# Mutations in a minibinder against a ModE family regulator

The target was a ModE family transcriptional regulator from Slackia isoflavoniconvertens, possibly a single domain of it.

Target sequence: MVTLDDISPHVKLSIGNDEANAVFGRGVAMLCRGVRDDGSLNKAAKNMGMAYSKAWRIMKQTEEAFGFCLINRDGAHGSTLTKEGALLLSAFEQLERDVNIYAERHLPEIFKTL

Starting binder sequence: MRIVIKGGGNSVEIDVERKGNSLDIDIRLRFPKDESTAESILKWANFMARLGLERAERRLRERRS

This is the structural model for those sequences.
Amino acid sequence: MVTLDDISPHVKLSIGNDEANAVFGRGVAMLCRGVRDDGSLNKAAKNMGMAYSKAWRIMKQTEEAFGFCLINRDGAHGSTLTKEGALLLSAFEQLERDVNIYAERHLPEIFKTL
Amino acid sequence: MRIVIKGGGNSVEIDVERKGNSLDIDIRLRFPKDESTAESILKWANFMARLGLERAERRLRERRS
């Protein structure tokens, strides 16, 4: 018998514009995180099992949708986040933590009644 | 269940669905392309998501009452 205590929230979060075909979600956040932490979009893409060309296409499409650059192109030696990219990633990470905490603490209990 | 809150060109849409032991929560924040910067998104994202989640929680509790 499965108890109601086993209800587990799964949160999917995305940030976009009102007409966007591209959004800042988990995938773009992972790429940006890899650039921040490892200095390399290529390495970030590789860790995700994604072709480097696809990672660049996704990044370019996202930047066009938001109207600002997310990463600096430092040539073949690596990449860094722009000021805007770091802020947007920070916003996404903070929000992801907060909504997961809220969801875990507040929502499953509603389904745990007799 | 779907919660939609719109204001000032911004929106939050939240879908909450229970599937067995999973509670699937899809949170979609949208900001105006021409009026939004990384700074403004940072400022408003948490507020909008929290408002939507609080409304979802309240609505779910009302159904259970």
């Amino acid at each position: 018998m499965v108890t109601l205590d086993d209800i587990s929230p799964h949160v999917k979060l995305s940030i976009g514009n009102d007409e966007a075909n591209a959004v800042f979600g988990r995938g773009v956040a992972m790429l940006c995180r890899g650039v921040r932490d490892d200095g390399s979009l290529n390495k970030a893409a590789k860790n995700m099992g994604m072709a480097y060309s696809k990672a660049w296409r996704i990044m370019k499409q996202t930047e066009e949708a938001f109207g600002f650059c997310l990463i600096n192109r430092d040539g073949a030696h690596g990449s860094t986040l722009t000021k805007e990219g770091a802020l947007l990633l920070s916003a996404f990470e903070q929000l992801e933590r907060d909504v997961n905490i809220y969801a875990e603490r507040h929502l499953p209990e509603i389904f745990k009644t007799l | 269940m779907r919660i939609v809150i719109k204001g000032g060109g911004n929106s939050v849409e939240i879908d909450v669905e229970r599937k067995g032991n999973s509670l699937d929560i899809d949170i979609r924040l949208r900001f105006p392309k021409d009026e939004s910067t990384a700074e403004s998104i940072l400022k408003w994202a948490n507020f909008m998501a929290r408002l939507g989640l609080e409304r979802a929680e309240r609505r779910l509790r009302e159904r259970r009452s």

All structures and binding effects were computed, not measured, and may be mistaken.

## 1. R50K and L53V

The R50K/L53V mutant was compared with the starting design, and its predicted binding was far worse. In the binder's helix, R50 had rested against target Y102, whereas lysine only grazed target D98. The shorter V53 kept Y102 but lost V99, suggesting poorer coverage of the target's helix. Neither mutation was kept.

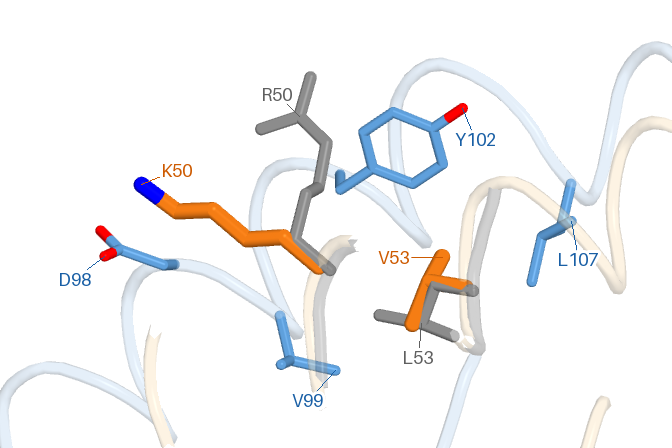
L53V and R50K near target D98, V99 and Y102, with old side chains gray, new ones orange and target residues blue. Throughout, dashed lines are the polar contacts of just the one model drawn; the text follows the consensus of the predictions, so the two can differ.

## 2. D26K and E57M

The D26K/E57M change seemed to hurt predicted binding severely. Binder strand position 26 still touched target K12, but now brought a like charge to it. In the binder's helix, methionine could not reproduce the hydrogen bonds from E57 to target Y102 and H106. Either effect may have outweighed removing an acid from beside target E109, and both mutations were dropped.

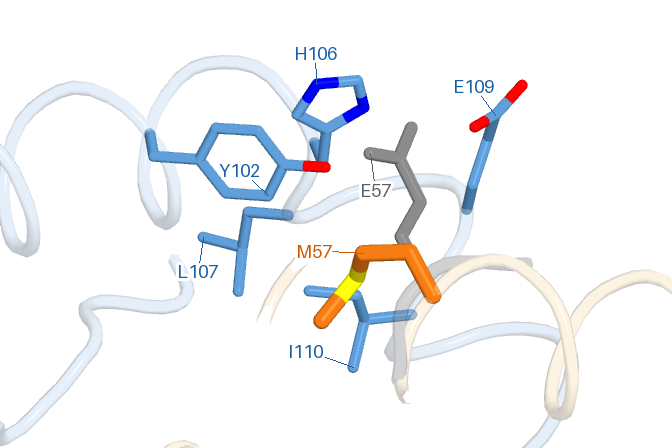
E57M beside target Y102, H106, E109 and I110.

## 3. L23I and A38V

L23I with A38V produced about the same predicted binding as the running best. Binder I23 preserved the backbone hydrogen bonds to target S8 and H10 and added contacts with I7, P9 and P108. Binder V38, in the helix, met the same target residues as alanine: F68, E84 and L87. The added contacts brought no evident benefit, and the starting design remained the running best.

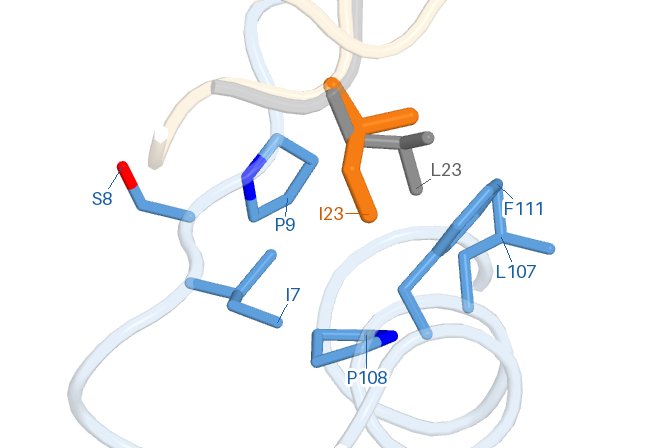
L23I among target I7, P9, L107, P108 and F111.

## 4. R30G and I41W

R30G with I41W was predicted to reduce binding. Glycine in the binder's strand gave up most of the contact with target G16 and N17. In the helix, I41 had fitted against target I15, F66 and L88, but tryptophan retained only I15, perhaps because its ring suited the space poorly. The pair was discarded.

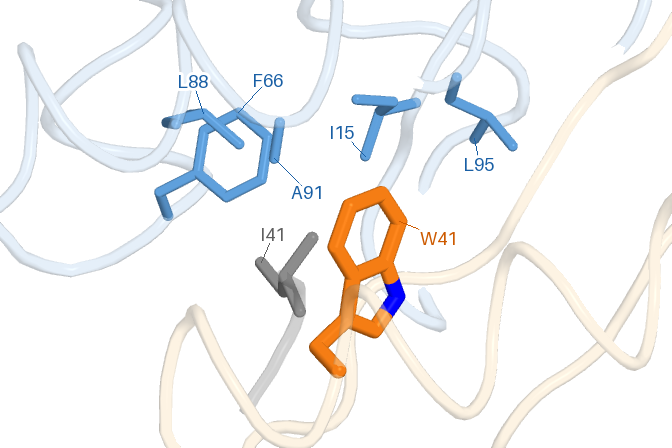
I41W near target I15, F66 and L88.

## 5. A38V and R64L

With A38V and R64L, the modelled binder held the target more firmly. Binder V38 again kept alanine's partners, while its neighbour T37 gained target F66 and F68. At the helix end, L64 traded arginine's hydrogen bond to target T113 for contact with L114 and retained I110. Leucine plausibly suited this nonpolar patch, although neither mutation was tested alone. This mutant became the running best.

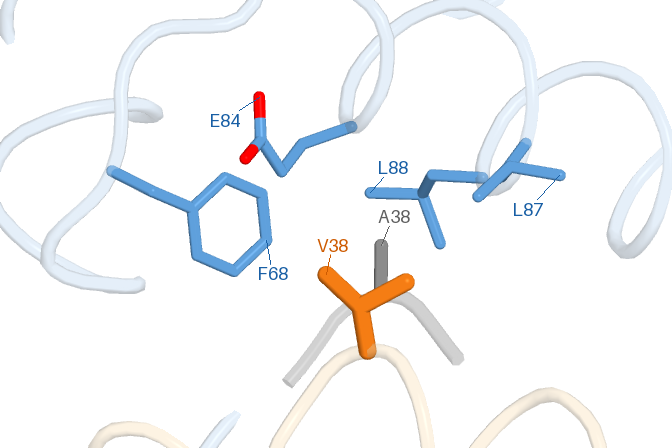
A38V against target F68, E84 and L87.

## 6. R18H, R30L, K33Y and L64A

R18H, R30L, K33Y and L64A together gave a large predicted impairment. Binder H18 added target I7, but L30 lost target N17. In the binder's loop, Y33 reached N17 while forfeiting lysine's contacts with target A65 and F66 and its hydrogen bond to the E64 backbone. Binder A64 lost target L114 and scarcely reached I110. Both ends of the interface thus appeared to suffer, and the set was rejected.

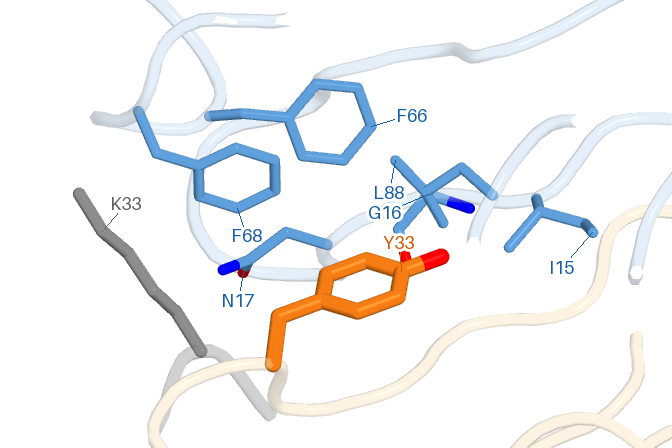
K33Y near target N17, F66 and F68, with the old binder laid onto the new pose.

## 7. N21F, L29I, I41S and E54A

The mutant carrying N21F, L29I, I41S and E54A was judged to bind worse in the prediction. Binder F21 and I29 kept their backbone hydrogen bonds, and I29 added target L95. The likelier costs lay in the binder's helix, where the small, polar S41 lost target I15 and L88, and A54 nearly lost target Y102. None was carried forward.

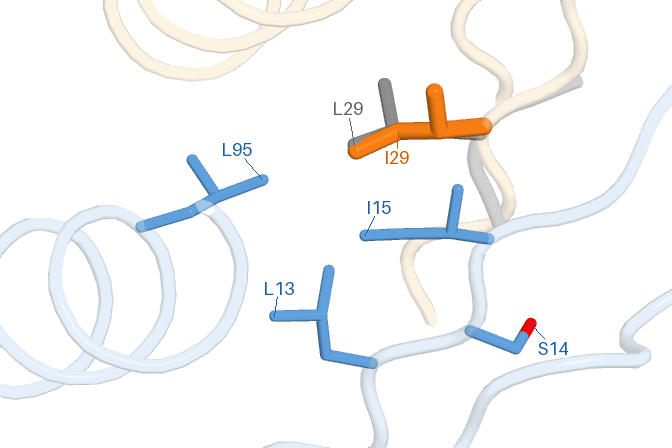
L29I beside target L13, S14, I15 and L95.

## 8. I27V and R50A

The I27V/R50A change appeared to weaken computed binding. Binder V27 remained paired with the target's strand and touched L13, but no longer reached V99. Alanine at binder position 50 abandoned target Y102. Both mutations removed side-chain contact, so their shares could not be separated, and the running best stood.

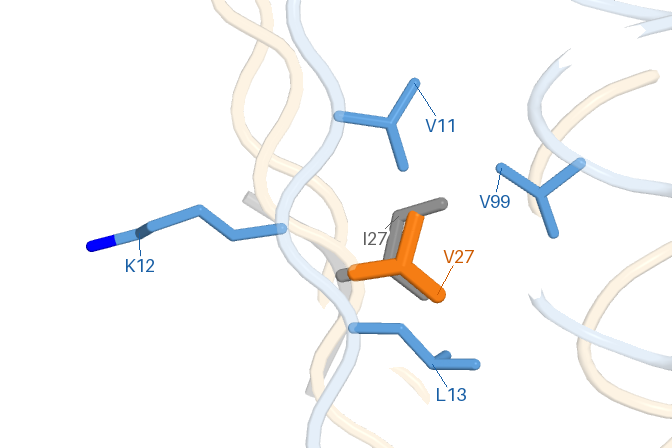
I27V near target K12, L13 and V99.

## 9. L23V, I27V, N46R and A49Q

L23V, I27V, N46R and A49Q produced tighter predicted binding than the running best. The binder shifted on the target. Both strand valines kept their backbone pairing: V23 exchanged target F111 for I110, and V27 this time retained target V99, so valine there did not always cost that contact.

In the binder's helix, R46 lost asparagine's hydrogen bond to target D98, but Q49 lay against target L95 and bonded to its backbone. Binder M1 and V16 also gained target L114. The benefit may have come from the new fit as a whole, and all four mutations were carried forward.

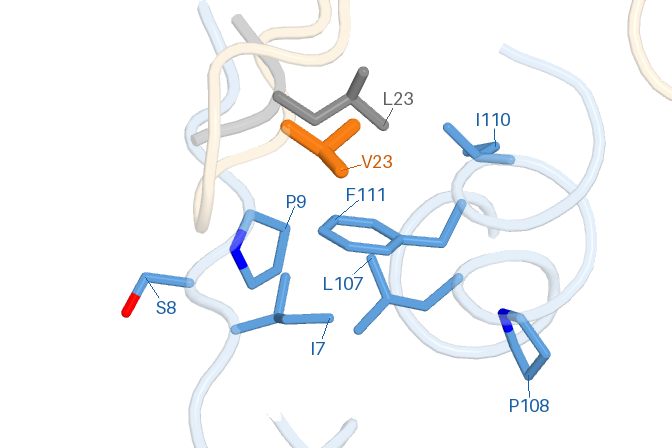
L23V among target L107, I110 and F111.

## 10. R18G and F31L

R18G with F31L was predicted to reduce binding sharply, and the mutant could not be placed reliably on the target. Binder R18 had touched target F111 and L114 and bonded to the F111 backbone. Binder F31 had covered target I15, G16, N17 and F66. Shrinking both probably loosened opposite ends of the interface, and neither change was retained.

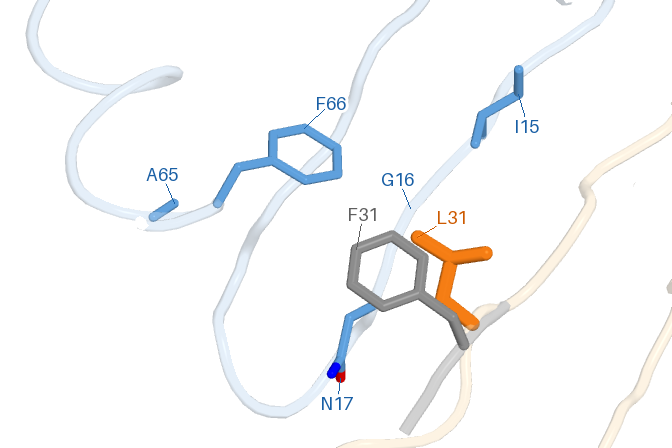
F31L near target I15, G16, N17 and F66.

## 11. D26E and R63L

With D26E and R63L, the modelled binder held the target far less firmly. Binder E26 still touched target K12 but lost aspartate's salt bridge, despite carrying the same charge. Near the helix end, L63 lost arginine's contact with target T113, and binder M1 and V16 also parted from target L114. These modest losses only partly explained so large a drop. The running best was unchanged.

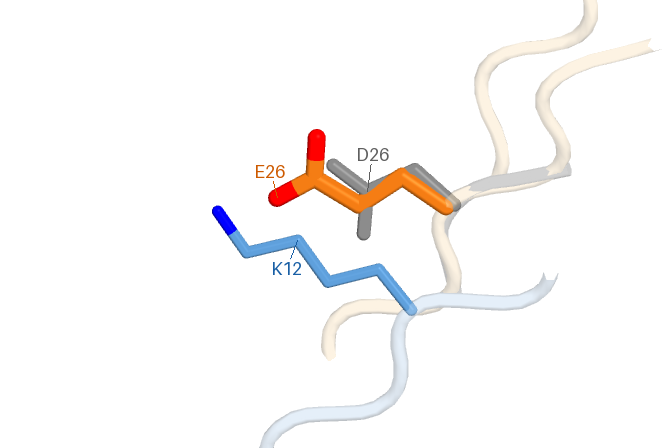
D26E beside target K12.

## 12. G9W, V23L, E39G and R63K

G9W, V23L, E39G and R63K amounted to a probable large impairment of predicted binding. Binder positions 9 and 39 lost only marginal contacts, and K63 kept target T113. Restoring binder L23 lost target L107, so leucine may have suited the shifted arrangement less well. Glycine could also have destabilised the binder's helix, but the contacts identified no clear cause. All four were dropped.

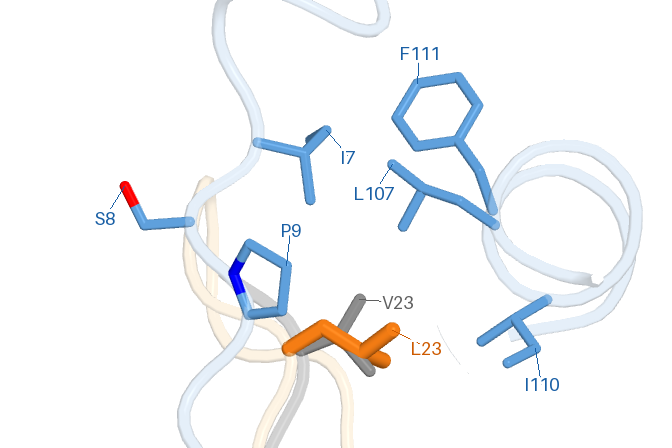
V23L near target L107, I110 and F111.

## 13. L29T, Q49L, L60I and R63I

The L29T/Q49L/L60I/R63I mutant was judged far worse in predicted binding. Binder T29 gained a hydrogen bond to the backbone of target S14 but lost the nonpolar contacts with L13 and I15. Binder L49 gained target V99 while giving up the hydrogen bond to L95. Binder I60 lost target H106, and I63 kept T113. The new contacts apparently did not repay the losses, and the set was not kept.

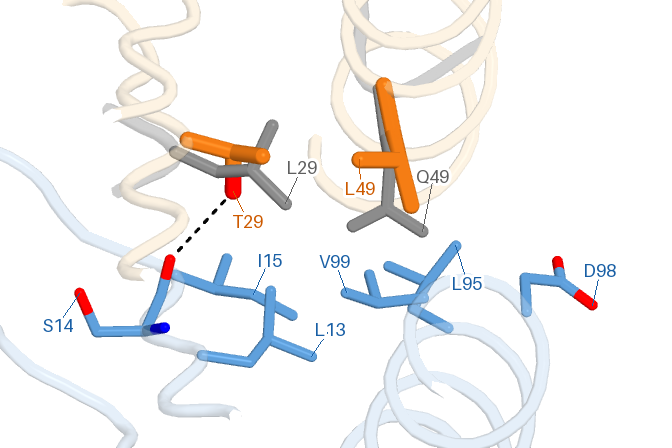
L29T and Q49L near target L13, S14, I15, L95 and V99.

## 14. V16L, I25A, K33L and I41Y

The combination of V16L, I25A, K33L and I41Y seemed to hurt predicted binding badly. No dependable complex emerged, leaving only the earlier contacts as evidence. Alanine was probably too short to replace binder I25 against target V99, Y102 and A103, and leucine could not form the salt bridge from binder K33 to target E19. The larger binder residues at 16 and 41 may have crowded target I110/L114 and F66/F68, respectively. The mutant was discarded.

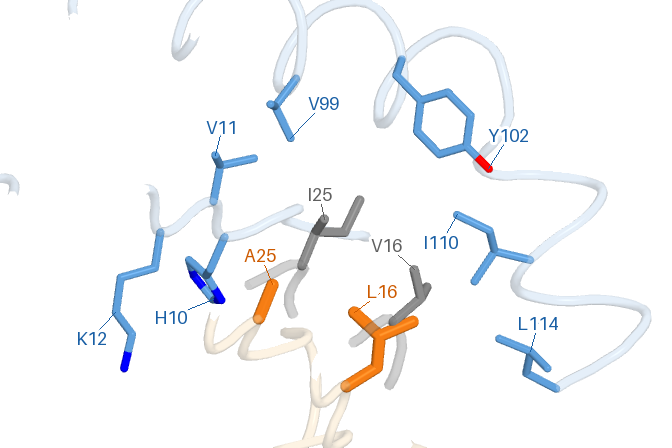
I25A and V16L near target V99, Y102, I110 and L114, with the mutant laid onto the earlier design's pose.

## 15. P32I, E39D, L60E and R63A

P32I, E39D, L60E and R63A produced far looser predicted binding, with no trustworthy placement on the target. Binder P32 and E39 had hardly contributed contacts. Binder L60, however, had lain against target H106, E109 and I110, where glutamate would bring like charges together and reduce nonpolar contact. Shortening binder R63 probably also sacrificed target T113. None was adopted.

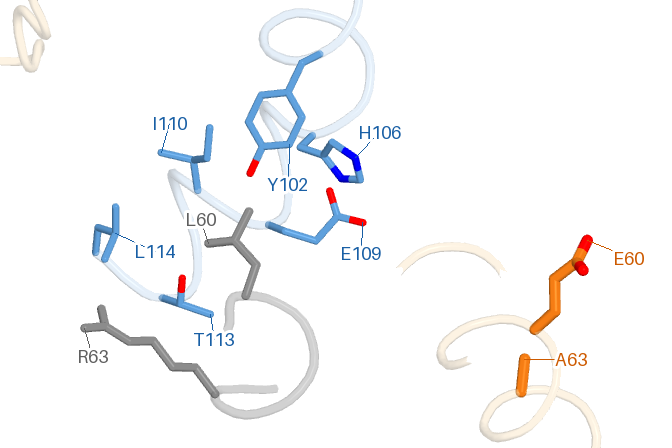
L60E and R63A near target H106, E109, I110 and T113, with the mutant laid onto the earlier design's pose.

## 16. V23Y and V38E

V23Y with V38E was predicted to reduce binding greatly, and the binder's position was uncertain. Tyrosine may have been too bulky for the space that binder V23 occupied against target L107 and I110. Glutamate at binder position 38 would face the nonpolar F68 and L87 and the acidic E84 of the target. The running best kept both valines.

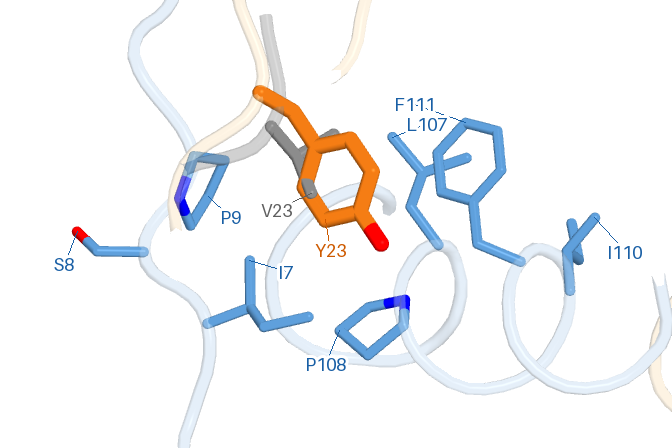
V23Y near target P9, L107, I110 and F111.

## 17. L29S and E57S

With L29S and E57S, the modelled binder held the target much less firmly. Like threonine earlier, binder S29 preserved the backbone pairing with target S14 and G16 but lost L13 and I15. Binder S57 lost the hydrogen bond to target Y102 and only brushed H106. Strand pairing alone seemed insufficient without side-chain contact, and the pair was rejected.

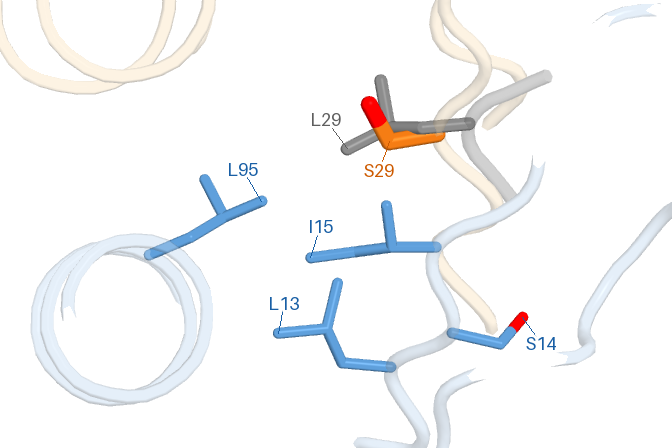
L29S beside target L13, S14 and I15.

## The best design and what the predictions favor

Mutant 9 was the best overall, carrying L23V, I27V, A38V, N46R, A49Q and R64L. Its interface was modelled with confidence, and its predicted binding was far better than that of the starting design.

Final binder sequence: MRIVIKGGGNSVEIDVERKGNSVDIDVRLRFPKDESTVESILKWARFMQRLGLERAERRLRERLS

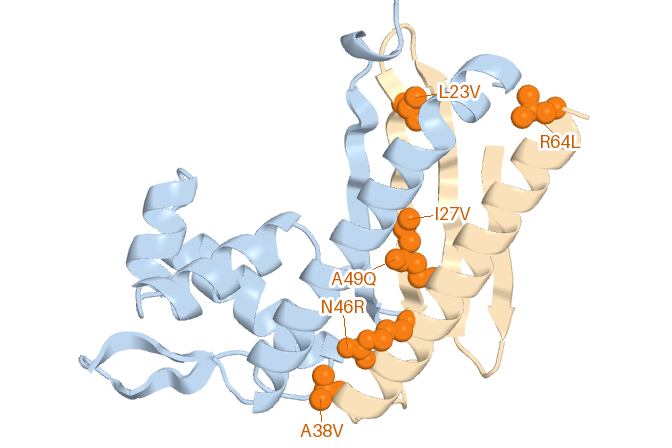
The whole final complex, with the target pale blue, the binder pale orange and side chains that differ from the start as orange spheres.

Because mutations always came in groups, preferences at single positions remained inferences. The predictions favored a binder strand, residues 23 to 31, paired backbone to backbone with target S8 to D18 and supported by nonpolar side chains. These were compact valines at 23 and 27, isoleucine at 25 against target V99, Y102 and A103, leucine at 29 against L13 and I15, and phenylalanine at 31 reaching F66. Binder D26 and K33 supplied complementary charges to target K12 and E19.

Along the binder's helix, the predictions favored aliphatic residues at 38 and 41 against the target's F66/F68 patch, glutamine at 49 bonding to the L95 backbone, and L53 and E57 beside Y102. Binder L60, R63 and L64, together with V16 and R18, covered the target's C-terminal stretch.

The changes to avoid, judging by the mutants with poorer predicted binding, were small polar residues at binder positions 29 and 41, large aromatics at 23 and 41, and replacements of D26 or E57. The predictions also disfavored trimming R18, I25 or F31, and placing acids at 38 or 60, next to target E84 and E109.